Researcher: The target is a helix-hairpin-helix protein from Bacillota, possibly a single domain of it: MANEVTMQQKIKVISKLTDSGCDTEKKLAKLDMPSILKIKGISIPDMNVIMKLQETSKSGKLYSYLCSGSDDIEKS

The starting binder is a nanobody: QLQLVESGGGLVQAGGSMRLSCAASGSISGYFMGWHRQAPGKQRELVAAIDDDKILYDDSVKGRFTISRDNTKNTVYLQMNSLKVEDTAVYYCARGGDKDNPPLYWGQGTQVTVSS

In silico complex, binder last:
Amino acid sequence: MANEVTMQQKIKVISKLTDSGCDTEKKLAKLDMPSILKIKGISIPDMNVIMKLQETSKSGKLYSYLCSGSDDIEKS
Amino acid sequence: QLQLVESGGGLVQAGGSMRLSCAASGSISGYFMGWHRQAPGKQRELVAAIDDDKILYDDSVKGRFTISRDNTKNTVYLQMNSLKVEDTAVYYCARGGDKDNPPLYWGQGTQVTVSS
Repeated sequence: MANEVTMQQKIKVISKLTDSGCDTEKKLAKLDMPSILKIKGISIPDMNVIMKLQETSKSGKLYSYLCSGSDDIEKS
Repeated sequence: QLQLVESGGGLVQAGGSMRLSCAASGSISGYFMGWHRQAPGKQRELVAAIDDDKILYDDSVKGRFTISRDNTKNTVYLQMNSLKVEDTAVYYCARGGDKDNPPLYWGQGTQVTVSS
């Protein structure tokens, strides 16, 4: 439980992505690691989320990943 | 197909030091390189990252771990000092993709065990 990334944390990362111009799945798929490292306020936890967003987008499981993180789905 | 091979893991006492190496079968120049770790029962997590411009560390290792690289040897290193039992994990090297192939490339991992 304590190790799971919450939906709120994922949304904060998406906000950083959209603020940097990365606002479509196509752009997300093409976002390389140098570009990720240049995102304002980027942290290692943020990078872990971004890599998971890219992975799940490519595998067709993005929405399931966004909805996971039991605190936001199960508790709300 | 790019291959990454980690080495240098093993058993070490708490407070000790260890240096991991990751040899790549192709160029690492201009690429993201990262060290991830996976403790038993936990998800794999990035703990240190390096590219041409920037180095980042997770707060849990900052000040104790140092990532570095030698582009002429296509090798990335992780110097781990002041090791703690909670650093026990399989450590994986990763190389970033590029615009044409963004997914990470992964090594097979090397076990690091820190005993008290």

How does it sit on the target?

Modeller: Every structure and change in binding described here is computed, not measured. Numbering runs sequentially along each chain, without an antibody scheme.

The binder covers a largely hydrophobic, helical patch. Its framework Leu46 rests against target Ile44, Met47 and Met51, with a backbone hydrogen bond to target Asn48. Phe32 in CDR1 meets target Met33 and Met47, and Leu104 in CDR3 also meets that Met33. In CDR2, Leu56 and Asp58 lie against target Ile44, while Asp51 and Lys54 contact target Leu37, the lysine hydrogen-bonding to its backbone.

Researcher: Binder Tyr57 in CDR2 only grazes target Ile44. How does the Y57Q mutant fare against the starting design?

Modeller: It is predicted to fare worse. No reliable pose emerges, so I can only suggest that polar glutamine suits this position less than a hydrophobic ring.

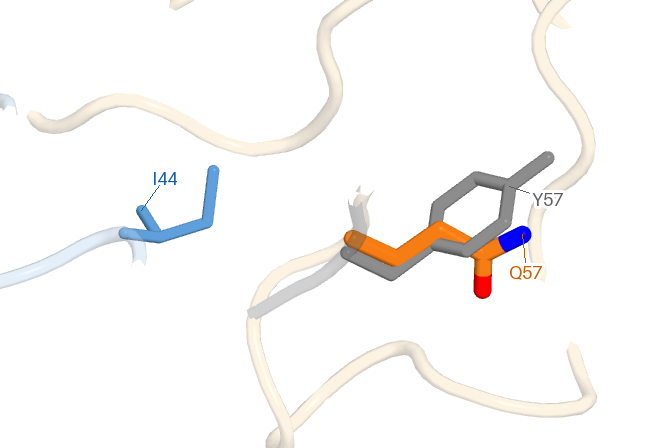
Y57Q overlaid on the earlier pose near target Ile44, with the old side chain gray, the new one orange and target residues blue. Only one of the repeated predictions is pictured each time, with dashes for its possible hydrogen bonds; only those that persist from model to model count as bonds in the text.

Researcher: Does Y57L, replacing that same tyrosine, give the target a stronger partner?

Modeller: Yes, a stronger one in the prediction, and it becomes the baseline. Leu57 still only brushes target Ile44, so contacts don't explain the gain. The position may prefer a smaller side chain, provided it is nonpolar.

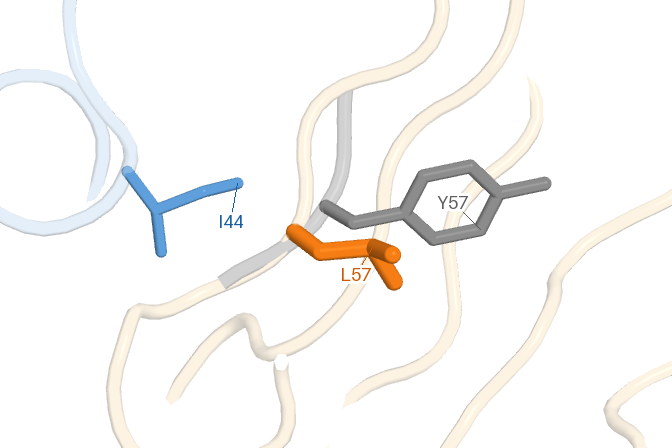
Y57L beside target Ile44.

Researcher: Binder Leu56 now lies against target Leu37 and Ile44. What does L56W do to binding?

Modeller: It severely impairs predicted binding, and the mutant cannot be placed with confidence. Tryptophan is probably too bulky for the space leucine fills.

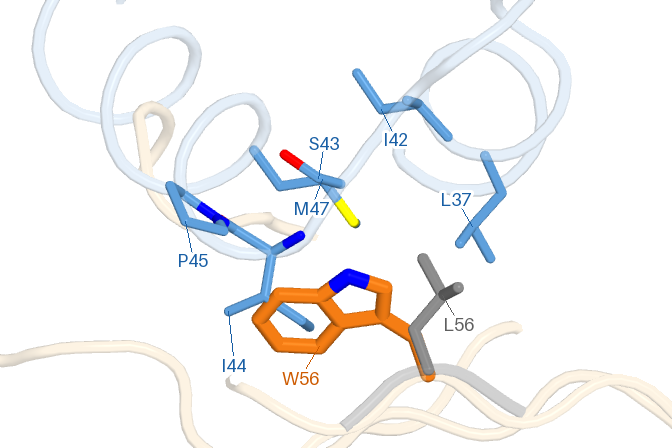
L56W overlaid on the earlier pose, among target Leu37, Ile42, Ser43, Ile44, Pro45 and Met47.

Researcher: Binder Phe32 contacts target Met33 and Leu37 in this baseline. Would I regret ordering F32Y?

Modeller: Not really; computed binding is about unchanged, though the baseline keeps phenylalanine. Tyrosine makes the same contacts, suggesting that the ring does the work and the hydroxyl is tolerated.

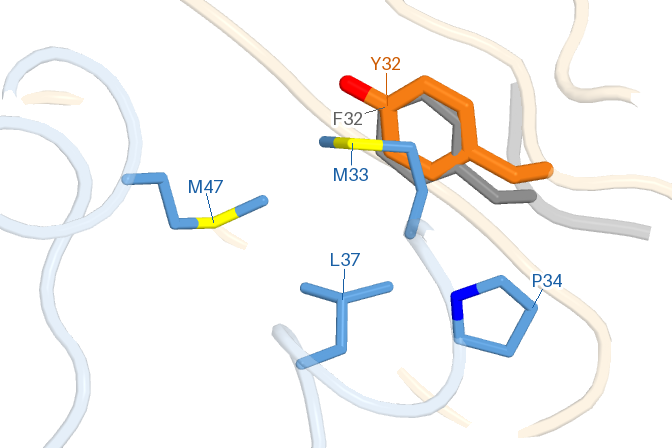
F32Y with target Met33, Pro34, Leu37 and Met47.

Researcher: Binder Asp51 sits against target Leu37. Could D51I weaken the interaction?

Modeller: Yes, it is expected to weaken it greatly, and no dependable pose results. Isoleucine looks like a natural partner for leucine, but aspartate's charge or shape may matter more here.

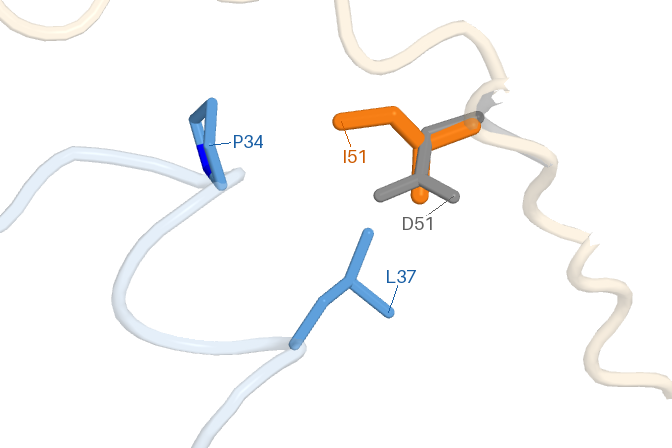
D51I overlaid on the earlier pose, near target Pro34 and Leu37.

Researcher: Gly96 in the binder's CDR3 lightly touches target Met33. How does G96I compare with the baseline?

Modeller: It fares far worse in the prediction, with no clear placement on the target. A branched side chain may crowd the loop or forbid a backbone shape that glycine allows.

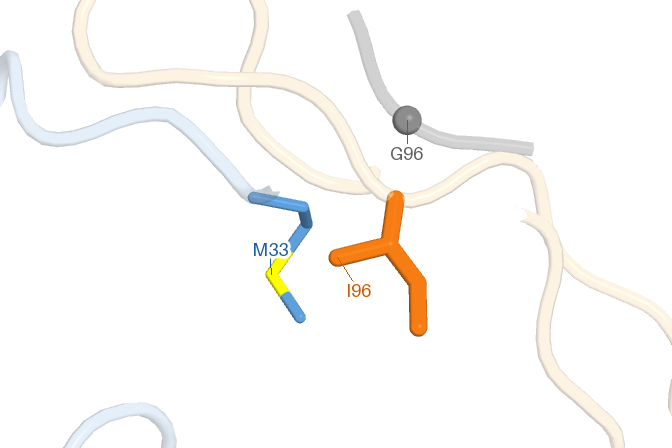
G96I overlaid on the earlier pose, beside target Met33.

Researcher: Next along, binder Gly97 skims target Pro34. Does G97V make a stronger partner?

Modeller: No, a much weaker one is predicted. Its pose is uncertain, but valine restricts the backbone far more than glycine, which could distort CDR3.

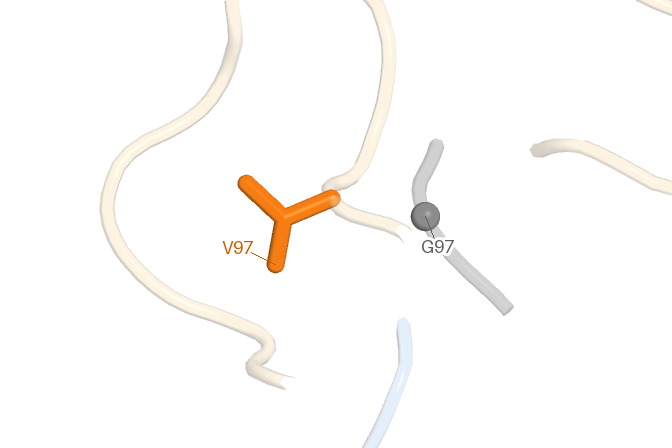
G97V, with no target residue close enough to draw.

Researcher: Back at binder Gly96, on the edge of target Met33, what does G96L do?

Modeller: It sharply impairs modelled binding and leaves the pose unresolved. Leucine branches farther from the backbone than isoleucine, yet both lose, pointing to a lack of room or a need for glycine's flexibility.

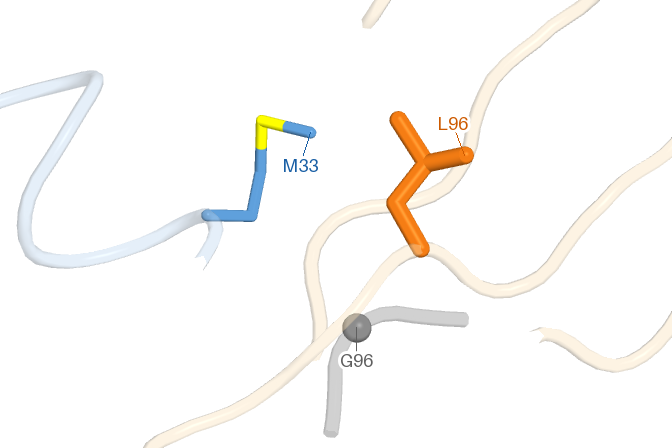
G96L beside target Met33.

Researcher: F32Y/D51M/G97I changes the ring on target Met33 and Leu37, the aspartate on that Leu37, and the glycine near target Pro34. Would I regret ordering it?

Modeller: Probably; predicted binding gets worse, and there is no trustworthy pose. No substitution can be blamed individually, although the earlier mutants make losing binder Asp51 and Gly97 the likelier causes.

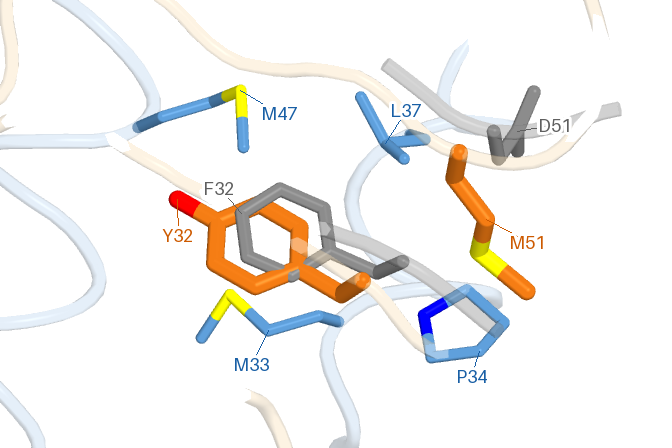
F32Y and D51M with target Met33, Pro34, Leu37 and Met47.

Researcher: Binder Asn101 in CDR3 has no lasting contact with the target. Could N101S weaken the interaction?

Modeller: Unlikely; it is predicted to strengthen it, and joins Y57L in the baseline. Ser101 makes no steady contact either, but binder Leu56 now reaches target Ile42. The effect may be indirect, through a shift in how the binder sits.

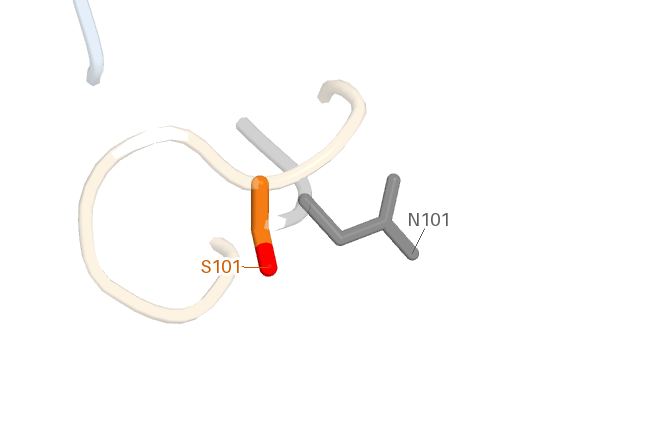
N101S, with no target residue near enough to show.

Researcher: In the binder, Ile28 of CDR1 makes no steady contact, Phe32 meets target Met33, Pro34 and Leu37, and Ile50 of CDR2 grazes that Leu37. How does I28V/F32Y/I50M fare?

Modeller: It is computed to fare better, and all three substitutions carry forward. Their own contacts are unchanged, but binder Asp51 gains a salt bridge to target Lys38. That may contribute, though I cannot credit any one substitution.

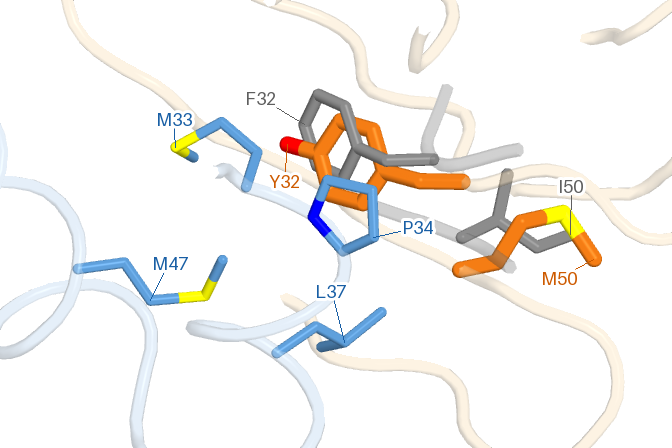
F32Y and I50M with target Met33, Pro34, Leu37 and Met47.

Researcher: Binder Leu104 rests on target Met33. Does L104Y give the target a stronger partner?

Modeller: No, a far weaker one by prediction. Tyr104 keeps that contact and even hydrogen-bonds to the methionine's backbone, so the contacts alone don't explain the loss. Accommodating a large, rigid ring may cost more than the bond returns.

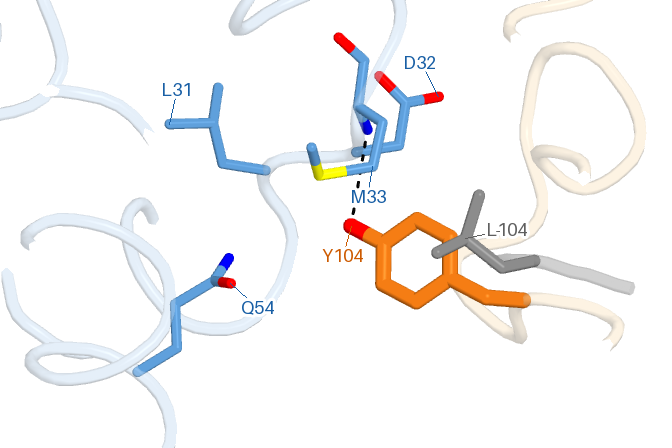
L104Y with target Leu31, Asp32, Met33 and Gln54.

Researcher: Binder Asp51 now pairs with target Lys38 as well as touching target Leu37. What does D51I do in this baseline?

Modeller: It again greatly impairs predicted binding. Ile51 lies against target Pro34 and Leu37, but the salt bridge disappears, and binder Leu56 loses contact with target Ser43. Losing the charge plausibly hurts. Since D51I also lost before the bridge appeared, aspartate may additionally support the shape of CDR2.

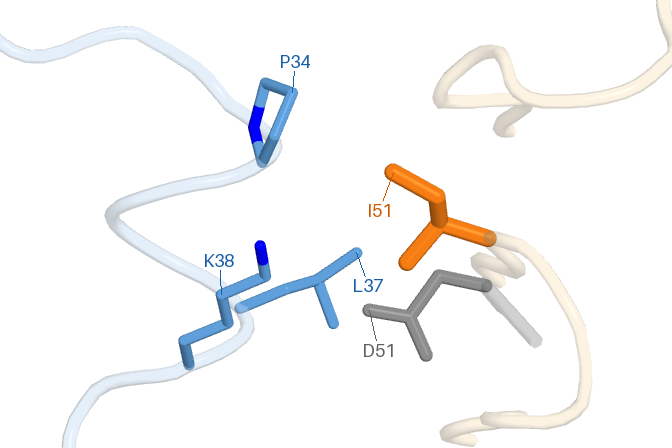
D51I with target Pro34, Leu37 and Lys38.

Researcher: Binder Tyr32 covers target Met33, Pro34 and Leu37. Is Y32L an order I'd regret?

Modeller: Probably; computed binding gets much worse, with no convincing pose. Phenylalanine and tyrosine performed alike, so this patch seems to need a broad aromatic face, which leucine lacks.

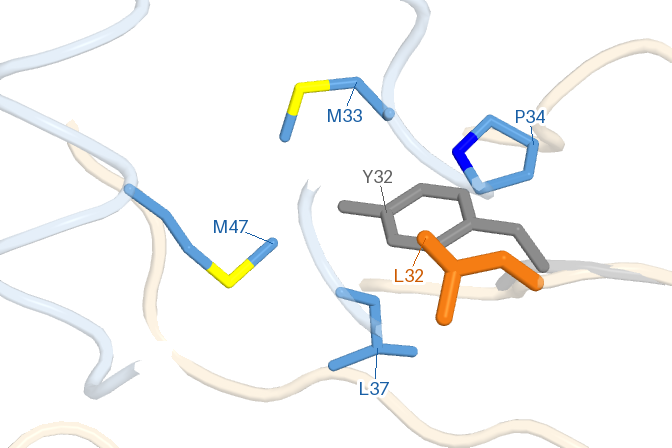
Y32L overlaid on the earlier pose, with target Met33, Pro34, Leu37 and Met47.

Researcher: Binder Pro103 in CDR3 has no consistent partner on the target. Could P103K weaken the interaction?

Modeller: Unlikely; it is expected to strengthen it, and enters the baseline. Lys103 has no consistent partner either, but binder Tyr32 gains contact with target Met47. Binder Asp100 also forms a backbone hydrogen bond with target Asp32, although this brings two negative charges close. Removing proline's constraint may let the loop settle better.

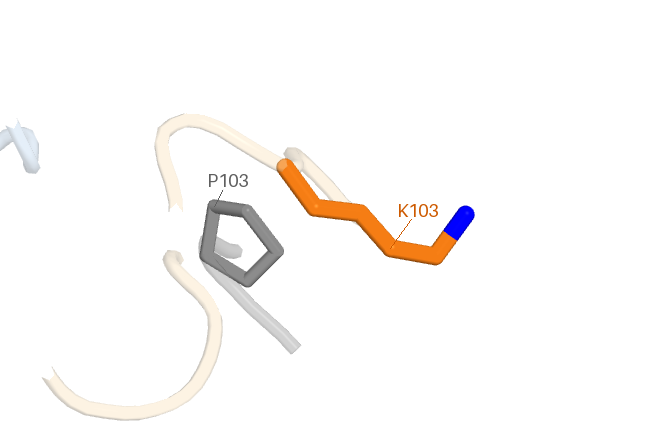
P103K, with no target residue within drawing range.

Researcher: Returning to binder Leu104, still against target Met33, how does L104F fare?

Modeller: Far worse, according to the prediction. Phe104 touches target Met33 and Met51, while binder Leu56 loses target Ser43. Both aromatic substitutions lose despite added contacts, suggesting that a ring here disturbs the wider fit.

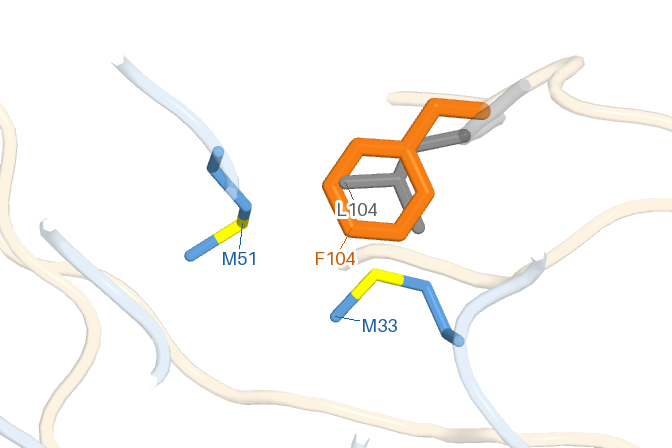
L104F with target Met33 and Met51.

Researcher: Binder Met50 just brushes target Leu37. Does reverting it with M50I make a stronger partner?

Modeller: No, a roughly equivalent one is predicted, so methionine stays. Ile50 has no steady contact, and binder Tyr32 loses target Met47. Neither contact appears decisive.

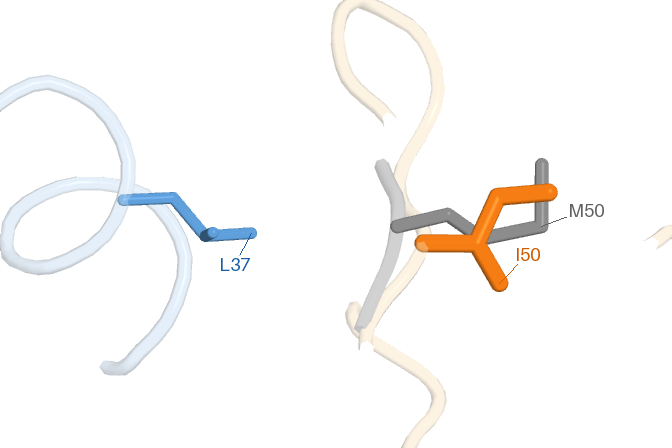
M50I near target Leu37.

Researcher: Which design is best overall?

Modeller: The one carrying I28V/F32Y/I50M/Y57L/N101S/P103K. It is predicted to bind far better than the start, with moderate confidence in the modelled interface. Its sequence is: QLQLVESGGGLVQAGGSMRLSCAASGSVSGYYMGWHRQAPGKQRELVAAMDDDKILLDDSVKGRFTISRDNTKNTVYLQMNSLKVEDTAVYYCARGGDKDSPKLYWGQGTQVTVSS

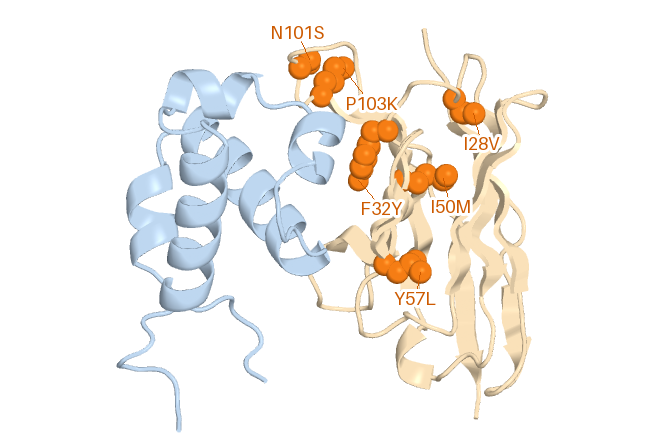
The final complex, with the target pale blue, the binder pale orange and side chains that differ from the start as orange spheres.

Researcher: So what does this target want from a binder?

Modeller: The predictions favor closely fitted hydrophobic side chains. On the binder, that means an aromatic ring at 32 over target Met33, Pro34, Leu37 and Met47, leucine at 56 against target Leu37 and Ile42 through Ile44, and leucine at 104 on target Met33. They also favor binder Asp51, although its salt bridge is not a steady feature of the final model.

Binder His36, Leu46, Lys54, Asp58, Asp100 and Pro102 complete the interface, but their preferences are untested. Away from the main contacts, the predictions favor binder Leu57, Ser101 and Lys103, probably through indirect effects on fit.

They argue against aromatic bulk at binder positions 56 and 104, leucine at 32, glutamine at 57, a hydrophobic replacement for Asp51, and branched side chains in place of Gly96 or Gly97. Even on this greasy surface, they favor matching its shape over adding hydrophobic bulk.